# Side-chain preferences of a minibinder against a DUF1858 protein

The target is a DUF1858 domain-containing protein from Archaea.

Target sequence: MTCGKITEDMNIREVIEKHPEVVHVFAKYNMGCVGCIAASFEKISDIAGAHGIDVKKFVEELNKAMKDN

Starting minibinder sequence: SNSLKAMAELMTLFLRAIIRPIREGRKNGEKVDEYVESAENFVRQGREIAALYPGSEELKRAIREAEDLIEEVKAQQ

This is the structural model for those sequences.
Amino acid sequence: MTCGKITEDMNIREVIEKHPEVVHVFAKYNMGCVGCIAASFEKISDIAGAHGIDVKKFVEELNKAMKDN
Amino acid sequence: SNSLKAMAELMTLFLRAIIRPIREGRKNGEKVDEYVESAENFVRQGREIAALYPGSEELKRAIREAEDLIEEVKAQQ
């Protein structure tokens, strides 16, 4: 059981709906760019991988951006 | 293909999500500059997607809402 932690297997929509403040990290990596339209994304690992981002590092940044509530 | 539709849905999600920390930070007297910069980035990207996929009324609405909030924050400066 991961109390408040974001993991690479989590659904992108669910993570952002629960922790909207983490979307700032997505902006940092330009994850809404038209040139990055490759495939539909479900998981954190999918979008990070499609952008050539180290998944573990990306997840670490998301957890640092997450507010404790 | 459905790639542009998926990007429109993702961008709608990003635009709607970024509004919340801006409004909460303003309510709490917190500095929101980084969140506003993120919202501006998403608006720019969202406009590009909307031009290529104009059938998404949800994306257009999300862009408008983010633009209105950005304008409101900047008017306070």
């Amino acid at each position: 059981m991961t109390c408040g932690k974001i993991t690479e297997d989590m659904n992108i929509r669910e993570v952002i709906e629960k922790h909207p403040e983490v979307v700032h990290v997505f902006a940092k990596y330009n994850m809404g760019c038209v040139g990055c339209i490759a495939a539909s994304f479900e998981k954190i690992s999918d979008i990070a991988g499609a952008h050539g981002i180290d998944v573990k590092k990306f997840v670490e940044e998301l957890n640092k951006a997450m507010k404790d509530n | 293909s459905n790639s542009l539709k998926a990007m429109a849905e993702l961008m709608t999600l990003f635009l709607r999500a970024i509004i919340r920390p801006i409004r909460e930070g303003r309510k709490n007297g917190e500095k929101v500059d980084e969140y506003v910069e993120s919202a501006e980035n998403f608006v720019r990207q969202g406009r590009e997607i909307a031009a290529l996929y104009p059938g998404s009324e949800e994306l257009k609405r999300a862009i408008r809402e983010a633009e209105d909030l950005i304008e409101e924050v900047k008017a306070q400066q």

All structures and effects on binding are computed predictions rather than measurements.

## Helix 2 and the edge of the interface

The S38T mutant is predicted to bind the target far less avidly than the starting design. S38, on binder helix 2, only grazes target H24 and A27. Threonine forms a hydrogen bond to that histidine, but on helix 1 binder F14 loses target V23 and binder P21 loses target E21. The branched side chain may fit poorly here and shift the binder. The starting design remains the incumbent, the best design so far and the parent of the next mutant.

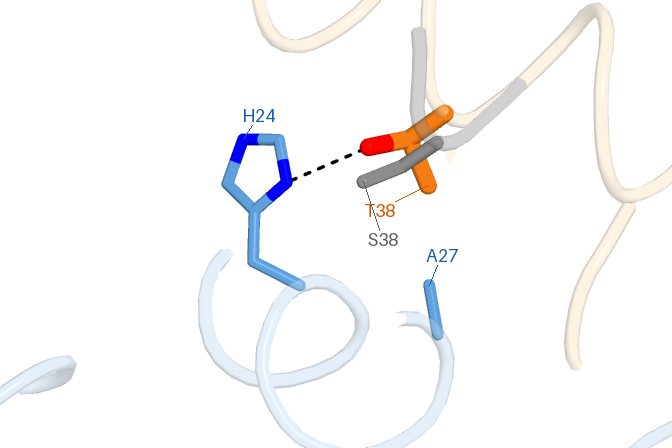
S38T beside target H24 and A27, with the old side chain in gray, the new one in orange and target residues in blue. In every panel, a dashed line is a polar contact in that particular model; the description keeps to bonds found in a majority of the models.

Under Q45N, predicted binding to the target is improved. Binder Q45 rests against target loop residues G32 and C33. Asparagine, one methylene shorter, stays against G32 and hydrogen bonds to its backbone, which suggests that the shorter amide better matches the distance to this loop. Helix 1 also exchanges several contacts, with binder F14 gaining target G32 and I37 while leaving M31. Q45N is carried forward.

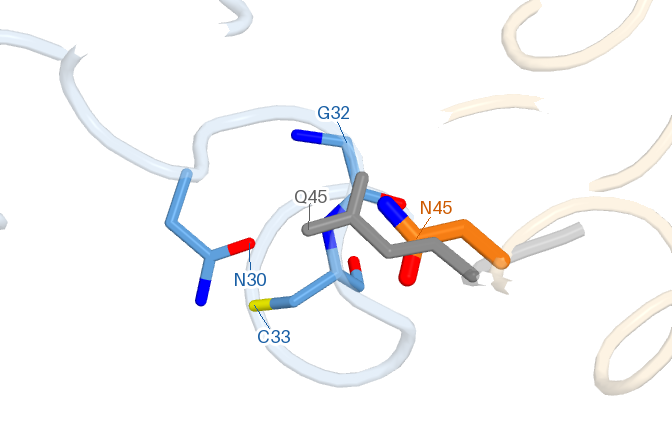
Q45N with target N30, G32 and C33.

Were the binder to take on K27R, the expected result would be essentially no change in binding. Neither side chain makes a lasting contact with the target from this helix 1 position, and both are positively charged. The incumbent keeps K27.

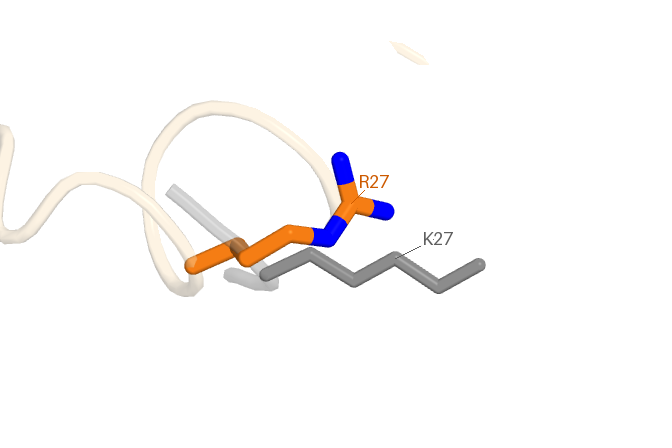
K27R, with no target residue near enough to be drawn.

Benchmarked against the incumbent, the Y35A mutant ranks lower for predicted binding and is dropped. Y35, on binder helix 2, lies against target H24, which alanine does not reach. Binder F14 also loses target G32 and I37, although other helix 1 contacts appear. The ring probably helps by covering the histidine and steadying the binder's orientation.

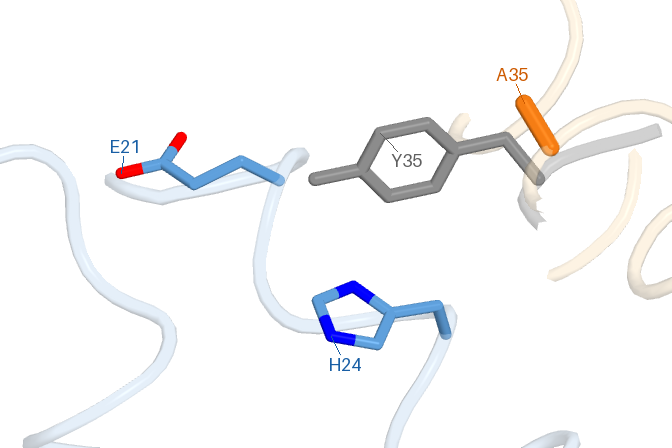
Y35A with target E21 and H24.

F42Y seems, in the prediction, to hurt binding severely. F42, on binder helix 2, sits against target V23, A27 and G32. Tyrosine hydrogen bonds to the backbone of target A27 and M31 but gives up V23. The new bonds apparently fail to repay the cost of fitting a hydroxyl into a snug, largely nonpolar site, and F42 stays.

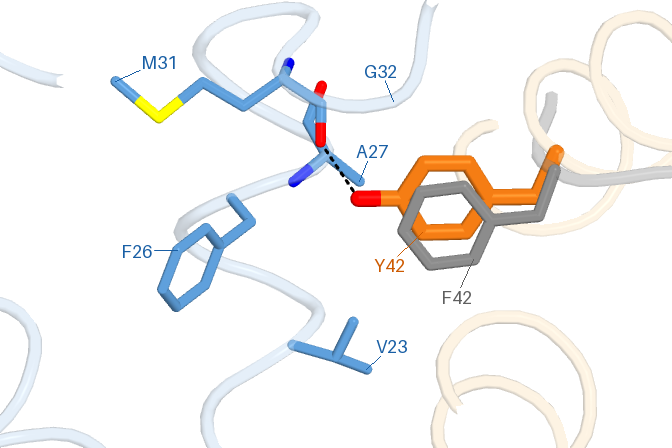
F42Y among target V23, F26, A27, M31 and G32.

## The helix 1 face and its neighbours

The E24R mutant is expected to bind about as well as the incumbent. E24, on binder helix 1, has no stable partner, whereas arginine reaches N69 at the target's C-terminus. A contact with a chain end is plausibly too peripheral to matter, and the incumbent is unchanged.

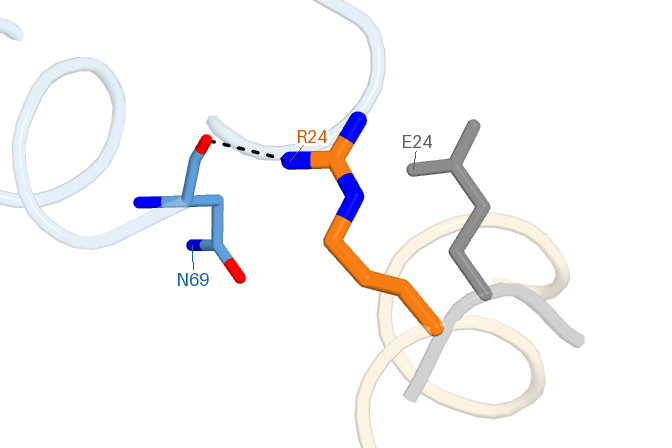
E24R with target N69.

With L13S, A17N and E48N together, modelled binding is impaired. Binder L13 spans target R13, I16 and E17, of which serine keeps only R13. Binder A17 nestles against target P20 and V23, and asparagine trades V23 for I16. On helix 2, binder N48 largely loses the glutamate's contact with target V34. Placing polar groups on a nonpolar face may be the cost, but no single mutation can be blamed, and none is kept.

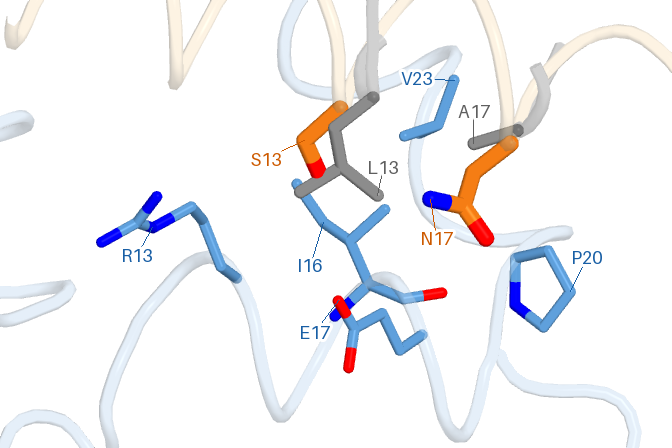
A17N and L13S with target R13, I16, E17, P20 and V23.

Were the binder to adopt L10M, N45Q, E48L and Y53F, the predicted result would be little change in binding. Binder residue 10 moves from target R13 and I37 to F41. The restored glutamine touches target C33 but lacks the hydrogen bond to G32. Leucine preserves the contact with target V34, and binder loop residue 53 stays out of the interface. Since Q45N helps on its own, the other mutations may be offsetting its reversal. The incumbent stands.

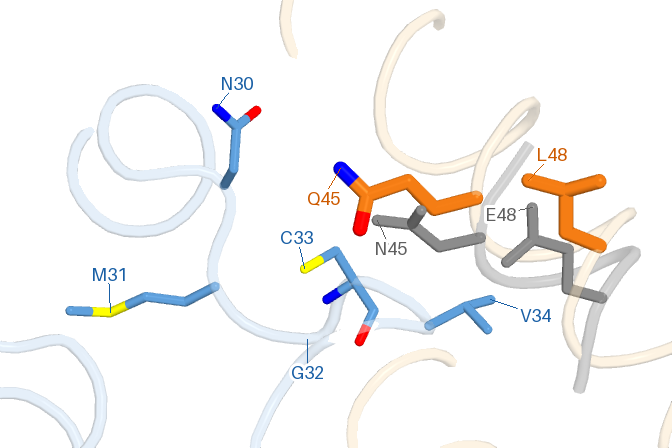
N45Q and E48L with target N30, M31, G32, C33 and V34.

Set against the incumbent, the mutant carrying L13M, P21N and Y35N ranks about equally for computed binding and is not adopted. Methionine keeps the leucine's partners, and binder N21 replaces a contact with target E21 by a hydrogen bond to the backbone of target P20. Binder N35 merely brushes target H24, but binder E34 and S38 now press against that histidine. These gains may explain why losing the tyrosine is tolerated here, unlike in Y35A.

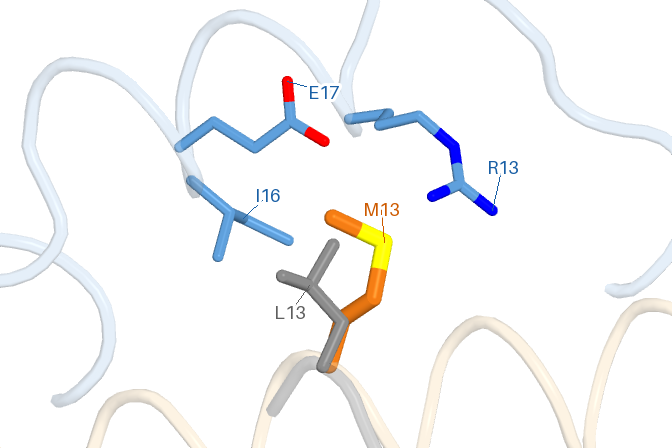
L13M with target R13, I16 and E17.

The combination of L10E, L13A and F14Y seems not to matter for predicted binding. Binder E10 retains target I37 but loses R13, and binder A13 retains only target R13. Tyrosine at binder position 14 meets the same target residues as phenylalanine: I16, V23, F26, G32 and I37. In this company, position 14 accepts an added hydroxyl and position 13 manages with a small side chain. The mutations are not carried forward.

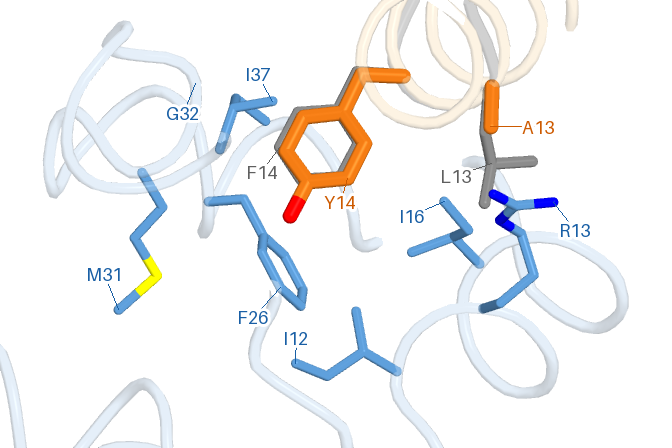
F14Y and L13A with target I12, R13, I16, F26, M31, G32 and I37.

## Around target H24, A27 and V34

The mutant combining L10M, S38D, N41M and G55E is predicted to bind more avidly than the incumbent. In the incumbent, binder S38 hydrogen bonds to target H24; aspartate keeps that bond and adds close contact with H24 and A27. Binder M41 also reaches target A27, where asparagine has no stable contact. Binder M10 stays on target I37, and binder loop residue 55 remains uninvolved. Elsewhere, binder E24 forms a salt bridge with target K67.

Fuller coverage of target H24 and A27 is a plausible source of the gain, although no mutation is isolated. Unlike threonine, aspartate does not branch next to the backbone, which may help it fit. This mutant becomes the incumbent.

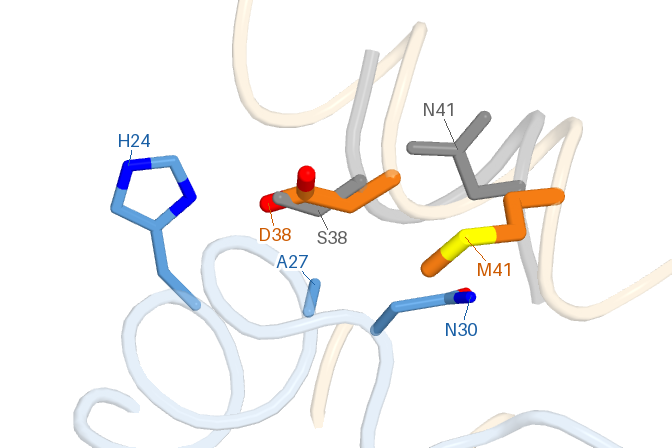
S38D and N41M with target H24, A27 and N30.

Under E24R, E48I and Y53V, computed binding is improved. Binder R24 exchanges the salt bridge to target K67 for a contact with N69, and binder V53 makes no lasting contact. Isoleucine at binder position 48 offers target V34 a nonpolar partner, while binder N45 moves its hydrogen bond from the backbone of target G32 to that of V34. Since E24R alone is neutral in an earlier background, a better fit around this valine is the likelier explanation, though unproven. All three mutations are carried forward.

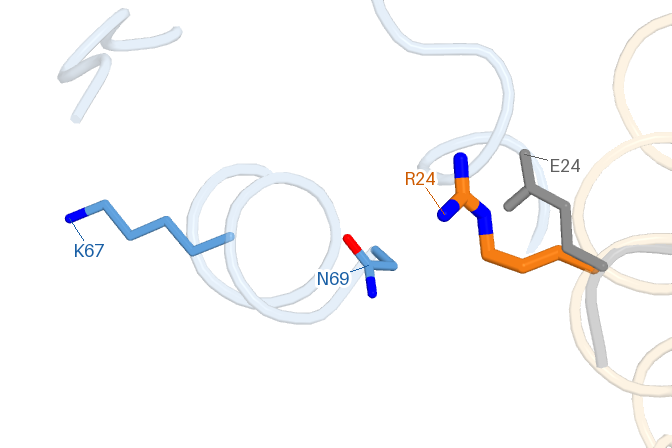
E24R with target K67 and N69.

## The central patch and the supporting helices

Were the binder to acquire L13Y, E34D, Y35R and I48V, the expected result would be a large loss of binding. Binder Y13 holds target R13 but not I16 or E17, and binder F14 comes away from target V23 and F26. Binder R35 hydrogen bonds to target H24 in place of the ring contact, binder D34 loses a marginal contact there, and binder V48 stays on target V34. Since alanine at position 13 sheds the same partners in a neutral mutant, the bulk of tyrosine may be lifting helix 1, though the other mutations could contribute. The set is discarded.

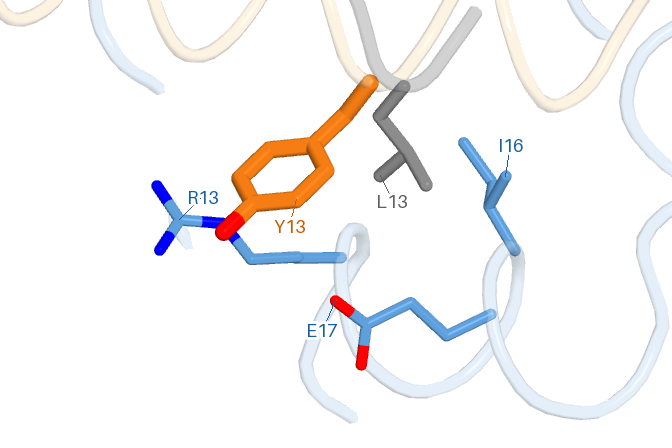
L13Y with target R13, I16 and E17.

Compared with the incumbent, the mutant bearing A6K, R24H, E34A and F42Q ranks far lower for predicted binding and is not kept. Binder positions 6 and 34 are marginal to begin with, and histidine at position 24 loses target N69. Binder Q42 keeps target G32 but loses V23 and A27, and binder M41 also leaves A27. Removing the phenylalanine is the most probable cause, in line with F42Y, but its effect is not separated here.

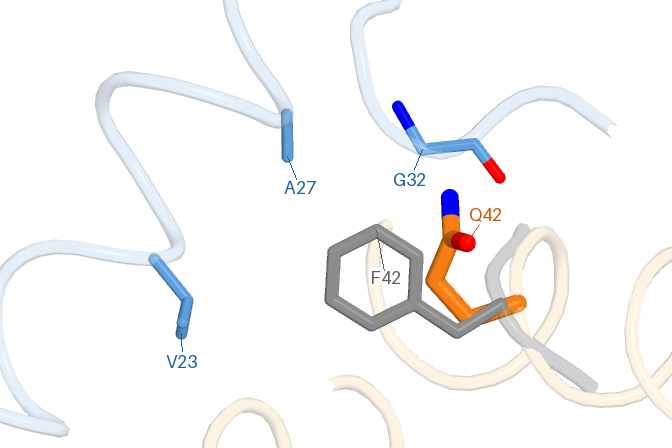
F42Q with target V23, A27 and G32.

Together, G25A, L69T and Q76N seem to hurt modelled binding. Binder position 25 is on helix 1 and positions 69 and 76 are on helix 3, and none engages the target before or after. Even so, binder M10 loses target R13, and the hydrogen bond from binder N45 returns to target G32. Direct contacts do not explain the result, which may reflect a change in the binder's own packing. The incumbent is retained.

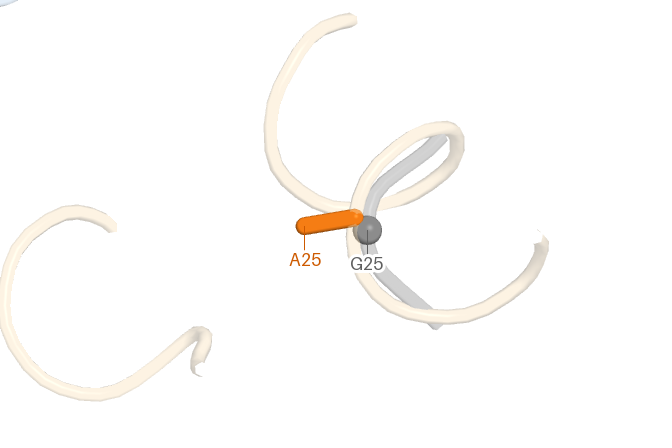
G25A, with no target residue close enough to be shown.

The A17F mutant is predicted to bind far less avidly than the incumbent and is rejected. The methyl group of binder A17 fits against target P20 and V23. With phenylalanine, the binder cannot be placed reliably on the target, so no new contacts can be described. The ring is presumably too large for this close approach.

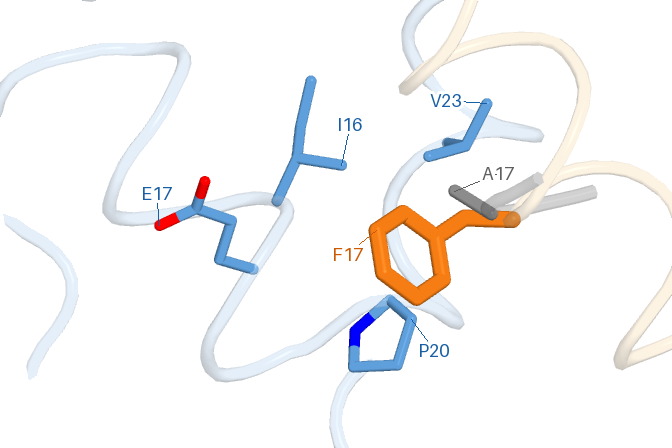
A17F with target I16, E17, P20 and V23.

## The interface as a whole

The best design overall carries L10M, E24R, S38D, N41M, Q45N, E48I, Y53V and G55E. It ranks far above the starting design for predicted binding, and its interface is modelled with confidence.

Final sequence: SNSLKAMAEMMTLFLRAIIRPIRRGRKNGEKVDEYVEDAEMFVRNGRIIAALVPESEELKRAIREAEDLIEEVKAQQ

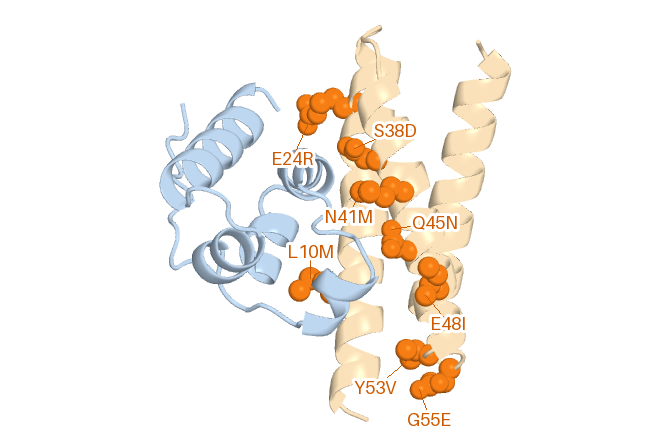
The final complex, with the target in pale blue, the binder in pale orange and side chains that differ from the start as orange spheres.

On binder helix 1, the predictions favor a mostly nonpolar face. An aromatic ring at position 14 covers target I16, V23, F26, G32 and I37, flanked by binder M7, M10, L13 and I18, while a small residue at position 17 fits against target P20 and V23. Positions 10 and 13 tolerate some variety, at least in combination with other mutations.

On binder helix 2, they favor phenylalanine at 42, tyrosine at 35 against target H24, and asparagine at 45 to hydrogen bond to the target backbone at G32 or V34. Aspartate at 38, methionine at 41 and isoleucine at 48 appear to suit target H24, A27 and V34, respectively, though their support comes only from combined mutations.

The predictions argue against a bulky residue at binder position 17, threonine at 38, alanine at 35 and polar groups at 42. They also discourage accepting a new hydrogen bond at the expense of nonpolar packing around target V23.